# Mutating an antibody Fv against a Lacticaseibacillus GyrI-like small molecule binding domain-containing protein

Target sequence: MHKFDWREVERDEYSRSEEPSFVKLTTRSYITAMGVAPDRVTDQAFTSLAAAVTQIAERISEGPDAGIDIPNFKAYHPYPLQAVWSGGDKISKRHIFRLWLKQPLFIHEDQFEAALTQLHFEPAIAQQLHLEQLAEGFEIQSFNSTPLTDEAPAIARIQTVINRDHLVPKFDDRHREVYLEGYQGEVPVLYRVPLDENFGEVGDEQVAYN

Starting Fv, with heavy (H:) and light (L:) chains each numbered sequentially and target residues left unprefixed: VH: EVQLEQSGAELMKPGASVKISCKATGYTDTDYEVEWIKQRPGHSLEWIGEIFVEPQYPYYNEKVKGKVTFTADASSNTAYMQLSSLTSEDSAVYYCARWENGRTYWGQGTTLTVSS VL: DIELTQSPATLSVTPGDSVSLSCRASQSVGTNLHWYQQKSHESPRLLIKYVSRSLSGIPSRFSGSGSGTDFTLSINSVETEDFGVYFCQQDYDDDFTFGGGTKLDIK

Computed backbone of the complex, before any changes:
């Protein structure tokens, strides 16, 4: 059975190129959670929520096979987990993170609640999980192909383009990490930095639209 | 520019409880924490803990567990610290502080005096 | 808790002197060591973060060095506005701690 595979179909959006590129991502459905972690990916607060978000997304993707009624169901591979990190260069080692995991547009609250009911999460975890309509907006992205979790090479490449083209970050202290190969171990990461669209549109017509 | 305004000085009796407020104005982001710091006269700064305002997640110095409670009201950008079972050792200036974008912002301090 | 020991407790100097303030940690804190200044009757302010990174607006006469357990704040050519108390602070551990302070006094 052929499943929709974002790795094959949405290659510009989920780029594996170190060369920075742009995306303009409109409103979509996401499974979300929010937490605070002293370590990015090894802290239990992060890994507990990341596992829960991933498990519910996987359960929904099983659809009828899991007993979840999805009108007009089309088989798909689950989207990659993303984390939005805040609090960049601050004195506390703790950072707010927001997990986002995209859902196909035909997934609605009914399917989310059905999967949530089946999985029996601890109440503290369950009350942090939501299905939300959110937009990533206009972003610049670069793939960090090294096995290090250090974001410096990709962030440096992004900052070079921001300075060269006089772009304006939308937030002073936020960035997005897209975990194309998961978040555990020494894995590559796709980095995104949200941009202010009003500044990025001045005199520049060569913006990638994925 | 962020400004932190703390509630006024408090004169309290031993055994009482007190609640100190810290209101932020002029800031641009809700993804922040508020730090609480104690300074007794002639002593160094002592970190009490922090609270992440939007998720309302408090983190306490182990030495103050059971003594201190942090709360926050994200809609008014106000953090609170409650001290219980006051003793003379609680007499100090209490600061709130916030680190944002490589800058630090400090409240003016709240003087707490606990006397018999 | 990680204990930070500052020395000397007091330094009496004349404007124009150059000074070094010491901070020693009871265990390694890597580069998670920061320096604050507190002038009389004022709130503290951060001078240097992560050992040696100066904040915007901090005079170039302030510099920091060290790693692990031994750290130094240096002030080249002290000015009258520099008098006050200097604290080191670590955020390596979950329980952040400050040093006891070094008071910089006019001679």
């Amino acid at each position: 059975m052929h499943k929709f595979d974002w790795r094959e179909v949405e290659r510009d959006e989920y780029s594996r190129s170190e060369e920075p590129s742009f995306v303009k991502l409109t409103t979509r459905s996401y499974i979300t959670a929010m937490g605070v972690a002293p370590d990015r990916v090894t802290d239990q607060a992060f890994t507990s929520l990341a596992a829960a978000v991933t498990q519910i997304a996987e359960r929904i993707s099983e659809g009828p096979d899991a007993g979840i009624d999805i009108p007009n169901f089309k088989a798909y591979h689950p989207y990659p987990l993303q984390a939005v990190w805040s609090g960049g260069d601050k004195i506390s080692k703790r950072h707010i993170f927001r997990l986002w995991l995209k859902q196909p547009l035909f997934i609605h609250e009914d399917q989310f609640e059905a999967a949530l009911t089946q999985l029996h999460f601890e109440p503290a975890i369950a009350q942090q999980l939501h299905l939300e309509q959110l937009a990533e907006g206009f972003e610049i992205q670069s793939f960090n192909s090294t096995p290090l979790t250090d974001e410096a090479p990709a962030i440096a490449r992004i900052q070079t383009v921001i300075n060269r083209d006089h772009l304006v970050p939308k937030f002073d202290d936020r960035h997005r990490e897209v975990y194309l190969e998961g978040y555990q171990g020494e894995v590559p990461v796709l980095y995104r930095v949200p941009l202010d669209e009003n500044f990025g549109e001045v005199g520049d017509e060569q913006v990638a639209y994925n | 520019e962020v400004q932190l305004e703390q509630s006024g000085a408090e004169l309290m009796k031993p055994g009482a409880s007190v609640k100190i407020s810290c209101k932020a104005t002029g800031y641009t982001d809700t993804d922040y924490e508020v730090e609480w710091i104690k300074q007794r006269p002639g002593h160094s700064l002592e970190w009490i803990g922090e609270i992440f305002v939007e998720p309302q997640y408090p983190y306490y110095n182990e030495k103050v567990k059971g003594k201190v409670t942090f709360t926050a009201d994200a809609s008014s950008n106000t953090a609170y610290m409650q001290l219980s079972s006051l003793t003379s050792e609680d007499s100090a200036v209490y600061y709130c502080a916030r680190w944002e974008n490589g800058r630090t912002y400090w409240g003016q301090g709240t003087t707490l005096t606990v006397s018999s | 808790d990680i204990e930070l020991t500052q020395s000397p407790a007091t330094l009496s100097v004349t404007p124009g002197d150059s000074v070094s303030l010491s901070c020693r940690a009871s265990q390694s804190v890597g580069t998670n060591l920061h320096w604050y200044q507190q002038k009389s009757h004022e709130s503290p302010r951060l001078l240097i973060k992560y050992v040696s990174r100066s904040l915007s607006g901090i005079p170039s006469r302030f510099s920091g060095s060290g790693s692990g357990t031994d750290f130094t704040l240096s002030i080249n050519s002290v000015e009258t506005e520099d008098f006050g108390v200097y604290f080191c602070q670590q955020d390596y551990d979950d329980d952040f701690t400050f040093g006891g302070g070094t008071k910089l006094d006019i001679k």

Every structure and binding outcome here is a computed prediction, and nothing was measured.

## Trial 1: H:Asn101Met

What happens when methionine replaces this asparagine in CDR-H3?

Predicted affinity stays about the same. The asparagine rests against Asp172 in a target loop, and the longer methionine keeps that contact while also reaching Asp89. The extra reach brings no clear benefit, so the starting design remains the template, the best design so far.

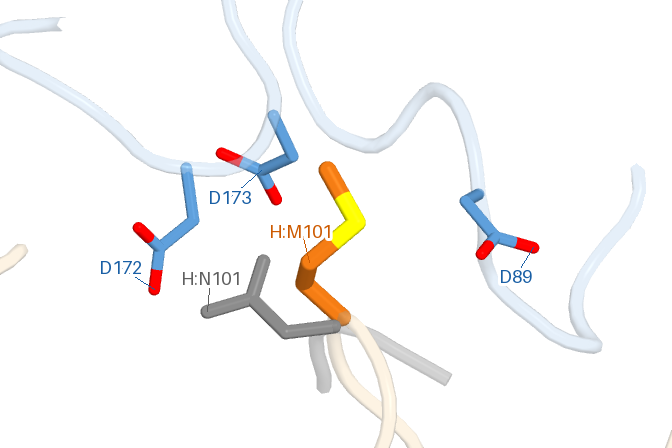
H:Asn101Met near Asp89, Asp172 and Asp173, with the old side chain gray, the new one orange and target residues blue. Dashes in these pictures mark polar contacts in a single prediction; some don't hold up in repeat predictions, and the text doesn't count them.

## Trial 2: H:Phe52Glu/L:Phe96Tyr

How does the design respond to more polar residues in place of phenylalanines in CDR-H2 and CDR-L3?

It ranks far worse, and the pair is dropped. In the template, H:Phe52 lies against Val36, Arg94 and Ile96, while L:Phe96 touches Ser92. The variant cannot be placed reliably on the target, so its contacts are unknown. A charge facing nonpolar Val36 and Ile96 is a plausible cause, though neither mutation is tested alone.

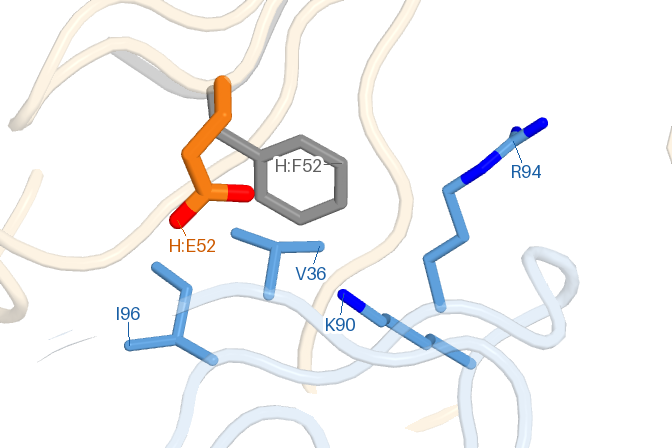
H:Phe52Glu, laid onto the template's pose, with Val36, Lys90, Arg94 and Ile96.

## Trial 3: L:Asp91Thr

What does a neutral threonine do at this acidic CDR-L3 position?

Predicted affinity increases. The aspartate only grazes the target loop at Ile91, Ser92 and Lys93, whereas threonine sits against Ile91 and hydrogen-bonds to its backbone. L:Tyr50 also meets Ile91, and the backbone of L:Asp94 bonds to Arg94. An uncharged residue probably makes a better neighbor for the target's isoleucine. L:Thr91 joins the template.

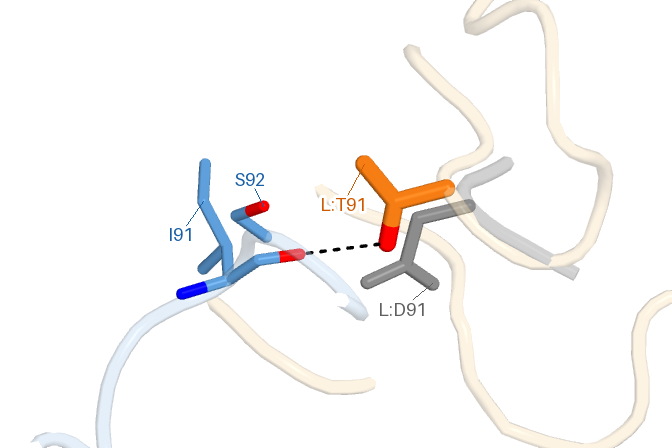
L:Asp91Thr beside the target's Ile91 and Ser92.

## Trial 4: L:Tyr92Asn

What follows when the next CDR-L3 residue trades its ring for a small amide?

The ranking hardly moves. This position hydrogen-bonds to Lys93 through its own backbone, which asparagine does equally well. L:Thr91 loses its close fit against Ile91 and L:Phe96 its fit against Ser92, with no evident cost. The template keeps tyrosine.

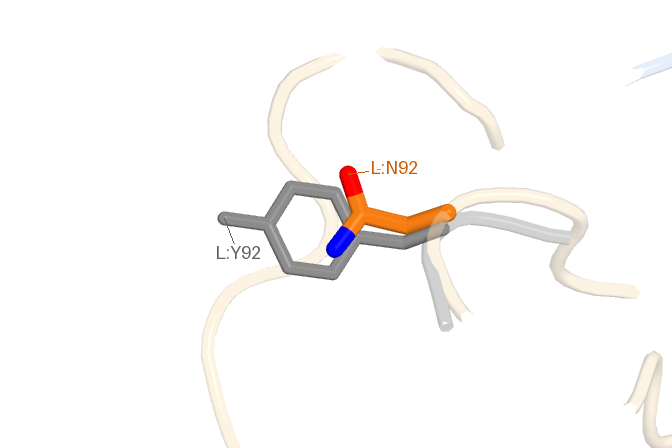
L:Tyr92Asn, with no target residue near enough to be drawn.

## Trial 5: H:Asp29Asn

What is the effect of neutralizing this CDR-H1 aspartate?

There is no clear predicted gain or loss. The salt bridge to Arg174 disappears, and asparagine finds no lasting partner. H:Asp31 also leaves Ile96, and H:Glu54 leaves Met34. New contacts from H:Tyr32 to Gly87, Lys90 and Asp173 may compensate. The mutation is not kept.

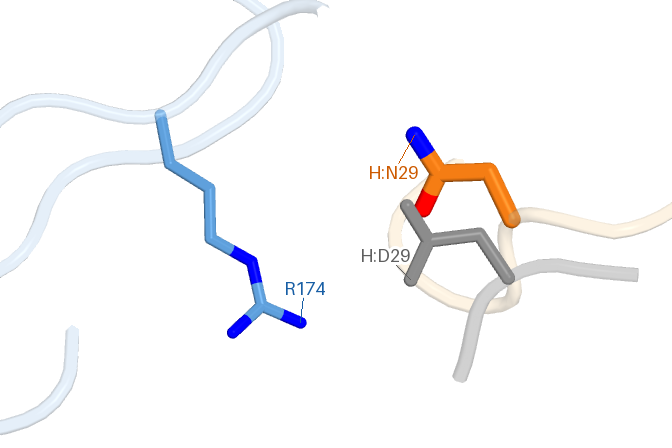
H:Asp29Asn near the target's Arg174.

## Trial 6: L:Asp94Ala

How does the design fare with alanine in place of this CDR-L3 aspartate?

The modelled interaction gets much weaker. Alanine preserves the backbone hydrogen bond to Arg94 but cannot form the aspartate's salt bridge with Lys93. An added contact between H:Glu50 and Arg94 does not make up for it. The charge pair with Lys93 appears to be a major anchor, and the aspartate stays.

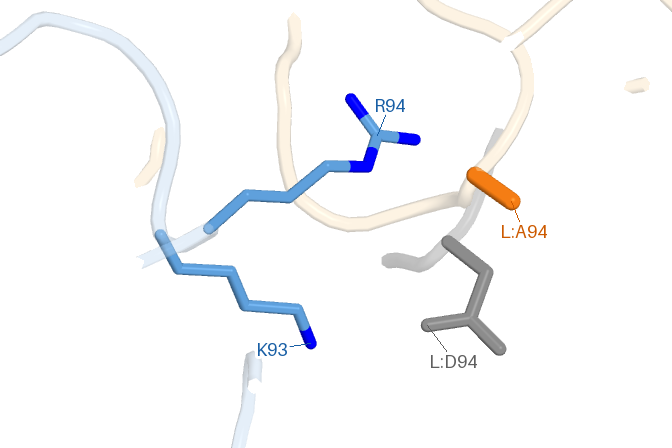
L:Asp94Ala beside Lys93 and Arg94.

## Trial 7: L:Arg53Glu

What does reversing a charge in CDR-L2 do?

Predicted affinity is essentially unchanged. Arginine forms a salt bridge with Asp89, while glutamate puts a negative charge beside that same acid, and L:Leu46 loses touch with Ile91. These changes look unfavorable, so the contacts do not explain the level result. The template retains arginine.

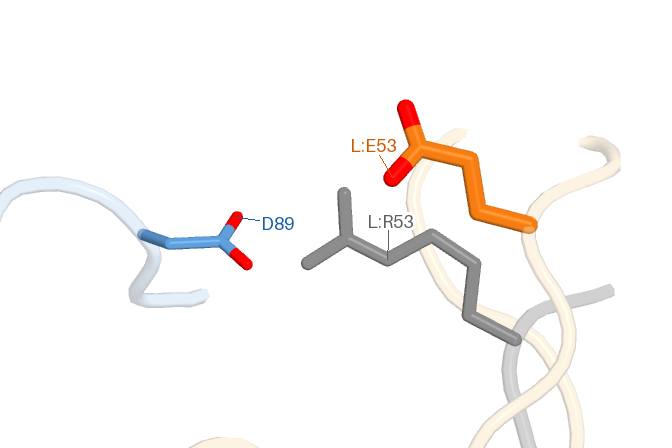
L:Arg53Glu near the target's Asp89.

## Trial 8: H:Pro55Leu/L:Arg53Met

What comes of placing leucine in CDR-H2 and methionine in CDR-L2?

The result is a predicted loss, and neither is kept. Leucine touches Met34 as proline does, but nearby H:Tyr57 comes away from Gly35. Methionine gives up the salt bridge to Asp89 and gains nothing stable. Since L:Arg53Glu loses that bridge without penalty, suspicion leans toward the proline, which may shape its loop, but the pair cannot settle this.

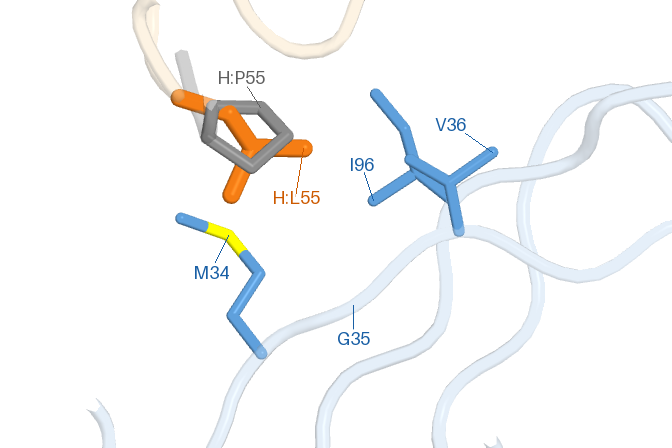
H:Pro55Leu with Met34, Gly35, Val36 and Ile96.

## Trial 9: H:Gly102Lys/L:Phe96Tyr

How do a lysine in CDR-H3 and a tyrosine in CDR-L3 work together?

The design ranks better, and both enter the template. Glycine has no regular partner, whereas lysine reaches Asp172 and forms a salt bridge. Tyrosine keeps the ring contacts with Ser92 and Lys93 and adds a hydrogen bond to the Lys93 backbone.

Around them, H:Tyr32 meets Gly87 and Lys90, H:Glu33 takes over the bond to Ser92 from H:Glu50, and H:Trp99 leaves Asp89 and Lys90. Either mutation could supply the gain. Tyrosine's fit here also points toward H:Phe52Glu as the problem in trial 2.

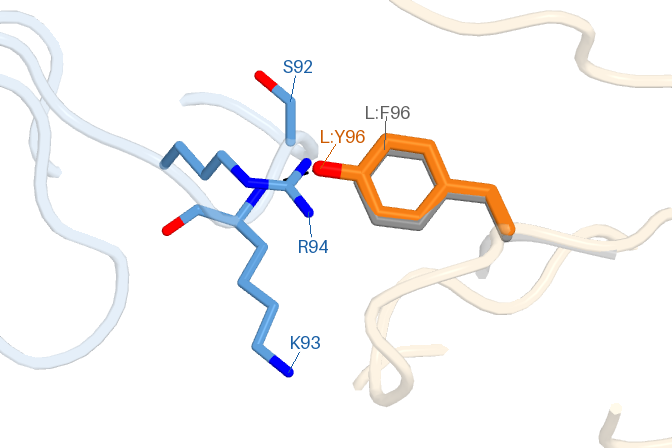
L:Phe96Tyr beside Ser92, Lys93 and Arg94.

## Trial 10: H:Glu33Trp/H:Tyr59Leu

What happens with a larger residue in CDR-H1 and a smaller one in CDR-H2?

Predicted affinity decreases sharply, and the template stands. Tryptophan gives up the glutamate's salt bridge to Lys90 and hydrogen bond to Ser92. It instead presses against Gly87, Lys90, Arg94 and Ile96 and bonds to the Gly87 backbone. Leucine keeps the tyrosine's contact with Arg94 but misses Val36.

The Fv settles in a different position, with H:Asp29 pulled from Arg174 toward the similarly charged Asp172. The tryptophan's bulk may force this move, although the leucine could share the blame.

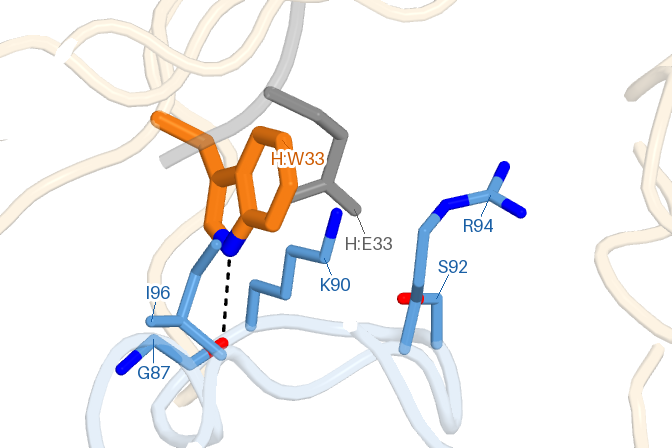
H:Glu33Trp among Gly87, Lys90, Ser92, Arg94 and Ile96.

## Trial 11: H:Glu33Gln

What if the same glutamate loses its charge but keeps its size?

The design ranks level with the template, which is left as it is. Glutamine holds the hydrogen bond to Ser92, and Lys90 finds a new salt bridge with H:Glu100. Smaller contacts are traded around H:Asp31, H:Tyr32, H:Phe52 and H:Lys102. The charge here seems dispensable, perhaps because another acid can step in.

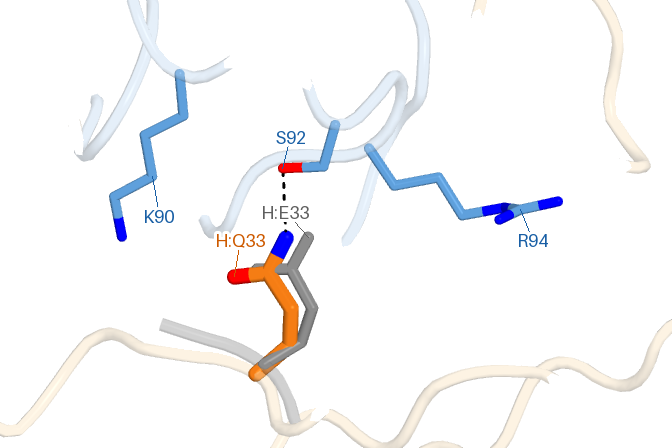
H:Glu33Gln with Lys90, Ser92 and Arg94.

## Trial 12: H:Asn101Met

How does the mutation from trial 1 behave in the current template?

This time the modelled interaction gets stronger, and methionine is carried forward. The asparagine now touches Asp89 and Asp173 and hydrogen-bonds to the backbones of Asp89 and Lys90. Methionine forgoes those bonds and lies against Gly88 and Asp173.

The contacts alone do not account for the gain. The template has acquired L:Thr91, L:Tyr96 and the adjacent H:Lys102 since trial 1, so methionine's value apparently depends on its surroundings.

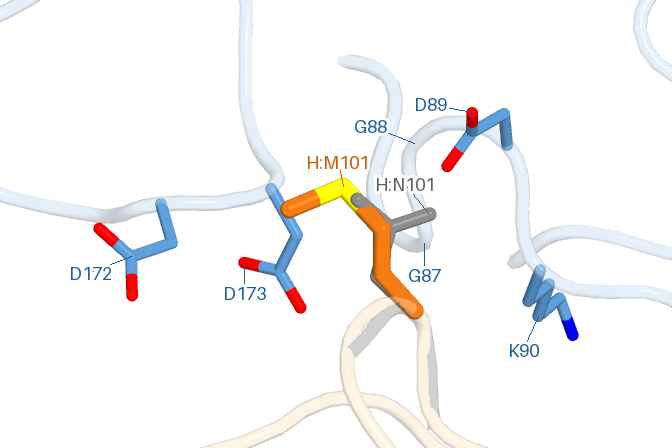
H:Asn101Met beside the target's Gly87 to Lys90, Asp172 and Asp173.

## Trial 13: H:Glu100Ile

What does a branched nonpolar residue do at this CDR-H3 position?

The variant ranks worse and is set aside. Glutamate only brushes Lys90, and isoleucine makes no consistent contact. The neighbors change, however: H:Trp99 swaps Ile91 for Lys90, and H:Met101 loses Asp173. The cost may come from a reshaped loop or from removing an acid near Lys90.

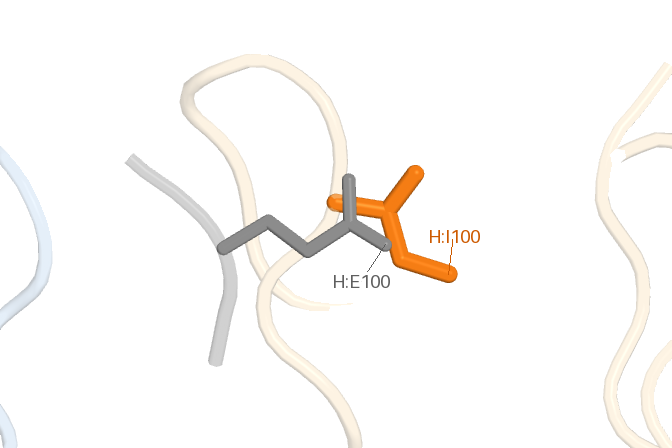
H:Glu100Ile, with no target residue within drawing range.

## Trial 14: H:Met101Lys/L:Arg53Gln

What results from adding a positive charge in CDR-H3 while removing one from CDR-L2?

Predicted affinity decreases, so both are discarded. Lysine exchanges the methionine's contacts with Gly88 and Asp173 for a contact with Asp89 and a hydrogen bond to the Asp172 backbone, forming no salt bridge. Glutamine does not engage Asp89 as arginine does, and L:Lys49 loses its bridge to that acid too. Leaving Asp89 unpaired may hurt, as may losing the methionine.

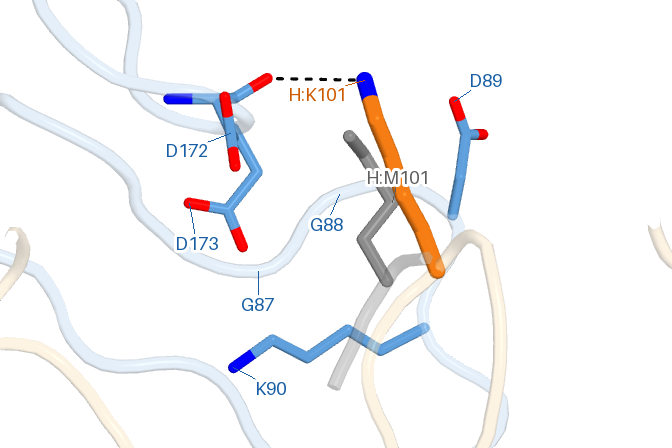
H:Met101Lys near the target's Gly87 to Lys90, Asp172 and Asp173.

## Trial 15: L:Thr91Leu

How does leucine compare with threonine in CDR-L3?

The two rank about equally, and threonine stays. Leucine cannot hydrogen-bond to the Ile91 backbone with its side chain, but it lies against both Ile91 and Ser92. Together with trial 3, this suggests that an uncharged side chain fitting against Ile91 matters more than that particular bond.

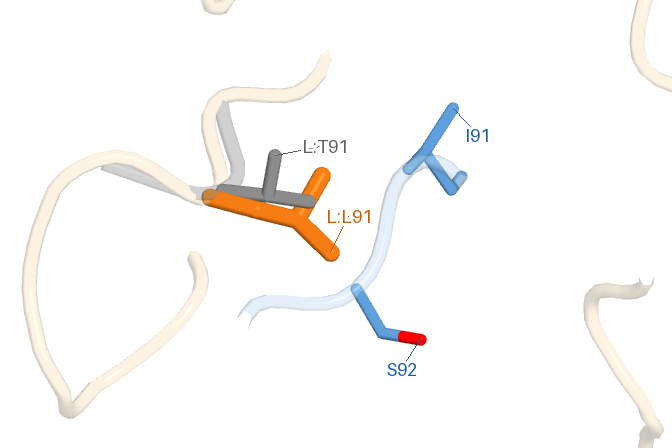
L:Thr91Leu beside the target's Ile91 and Ser92.

## Trial 16: L:Lys49Ile

What happens when this framework lysine becomes isoleucine?

The modelled interaction gets weaker. Lysine forms a salt bridge with Asp89, hydrogen-bonds to its backbone and touches Ile91. Isoleucine keeps only the Ile91 contact, while L:Leu46 loses its own. Lysine, which is retained, probably suits the site because its carbon chain meets the nonpolar residue and its charged tip meets the acid.

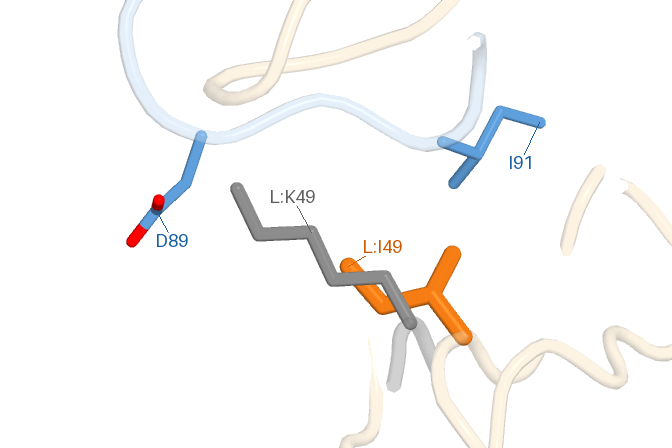
L:Lys49Ile with the target's Asp89 and Ile91.

## Trial 17: H:Tyr32Asn/L:Tyr50Arg

What is the effect of replacing tyrosines in CDR-H1 and CDR-L2?

The pair brings a predicted loss and is not adopted. H:Tyr32 only skims Lys90, and asparagine only skims Ile96. L:Tyr50 spreads over Asp89, Lys90 and Ile91, whereas arginine retains just the hydrogen bond to the Lys90 backbone.

H:Asp31 also loses its fit against Ser86 and its bridge to Arg174, and L:Leu46 leaves Ile91, though H:Pro55 gains Val36. Losing the light-chain ring is a plausible cause, but both chains are disturbed.

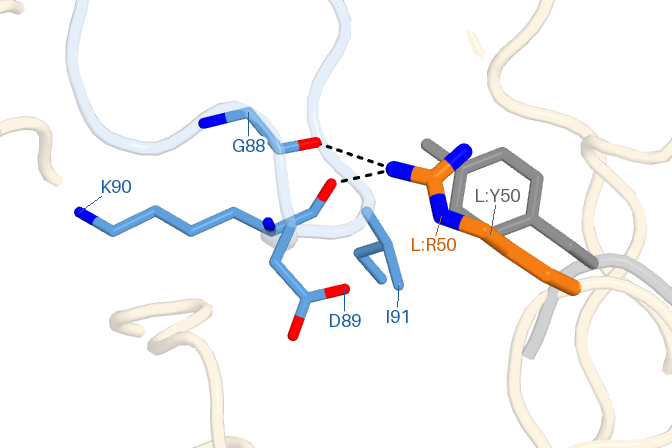
L:Tyr50Arg beside Gly88, Asp89, Lys90 and Ile91.

## The overall best design

The template from trial 12 carries H:Asn101Met/H:Gly102Lys/L:Asp91Thr/L:Phe96Tyr. It ranks far better than the start, and its interface is predicted with confidence.

Final sequence: VH: EVQLEQSGAELMKPGASVKISCKATGYTDTDYEVEWIKQRPGHSLEWIGEIFVEPQYPYYNEKVKGKVTFTADASSNTAYMQLSSLTSEDSAVYYCARWEMKRTYWGQGTTLTVSS VL: DIELTQSPATLSVTPGDSVSLSCRASQSVGTNLHWYQQKSHESPRLLIKYVSRSLSGIPSRFSGSGSGTDFTLSINSVETEDFGVYFCQQTYDDDYTFGGGTKLDIK

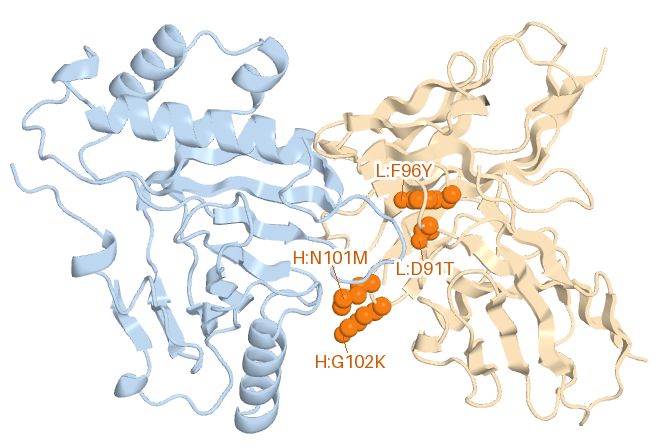
The whole final complex, with the target pale blue, the binder pale orange and side chains that differ from the start as orange spheres.

## What does this target want from a binder?

The predictions favor a close grip on the target loop from Gly87 to Arg94. The clearest need is an acid at L:94 facing Lys93. Around Asp89 and Ile91, they favor L:Lys49, the ring of L:Tyr50 and an uncharged residue such as threonine or leucine at L:91. Toward Asp172 and Asp173, they favor H:Met101 beside H:Lys102, whose benefit is seen only together with L:Tyr96.

On the target's strands, H:Phe52, H:Pro55, H:Tyr57 and H:Tyr59 cover the nonpolar Met34, Val36 and Ile96, while H:Asp31 pairs with Arg98 and Arg174. Support for these comes from contacts and paired mutations only.

The charges at H:29, H:33 and L:53 and the ring at L:92 can each be changed with little predicted effect. The predictions argue against stripping the charge from L:94 or L:49 and against isoleucine at H:100. More tentatively, they disfavor an acid at H:52 and a bulky ring at H:33.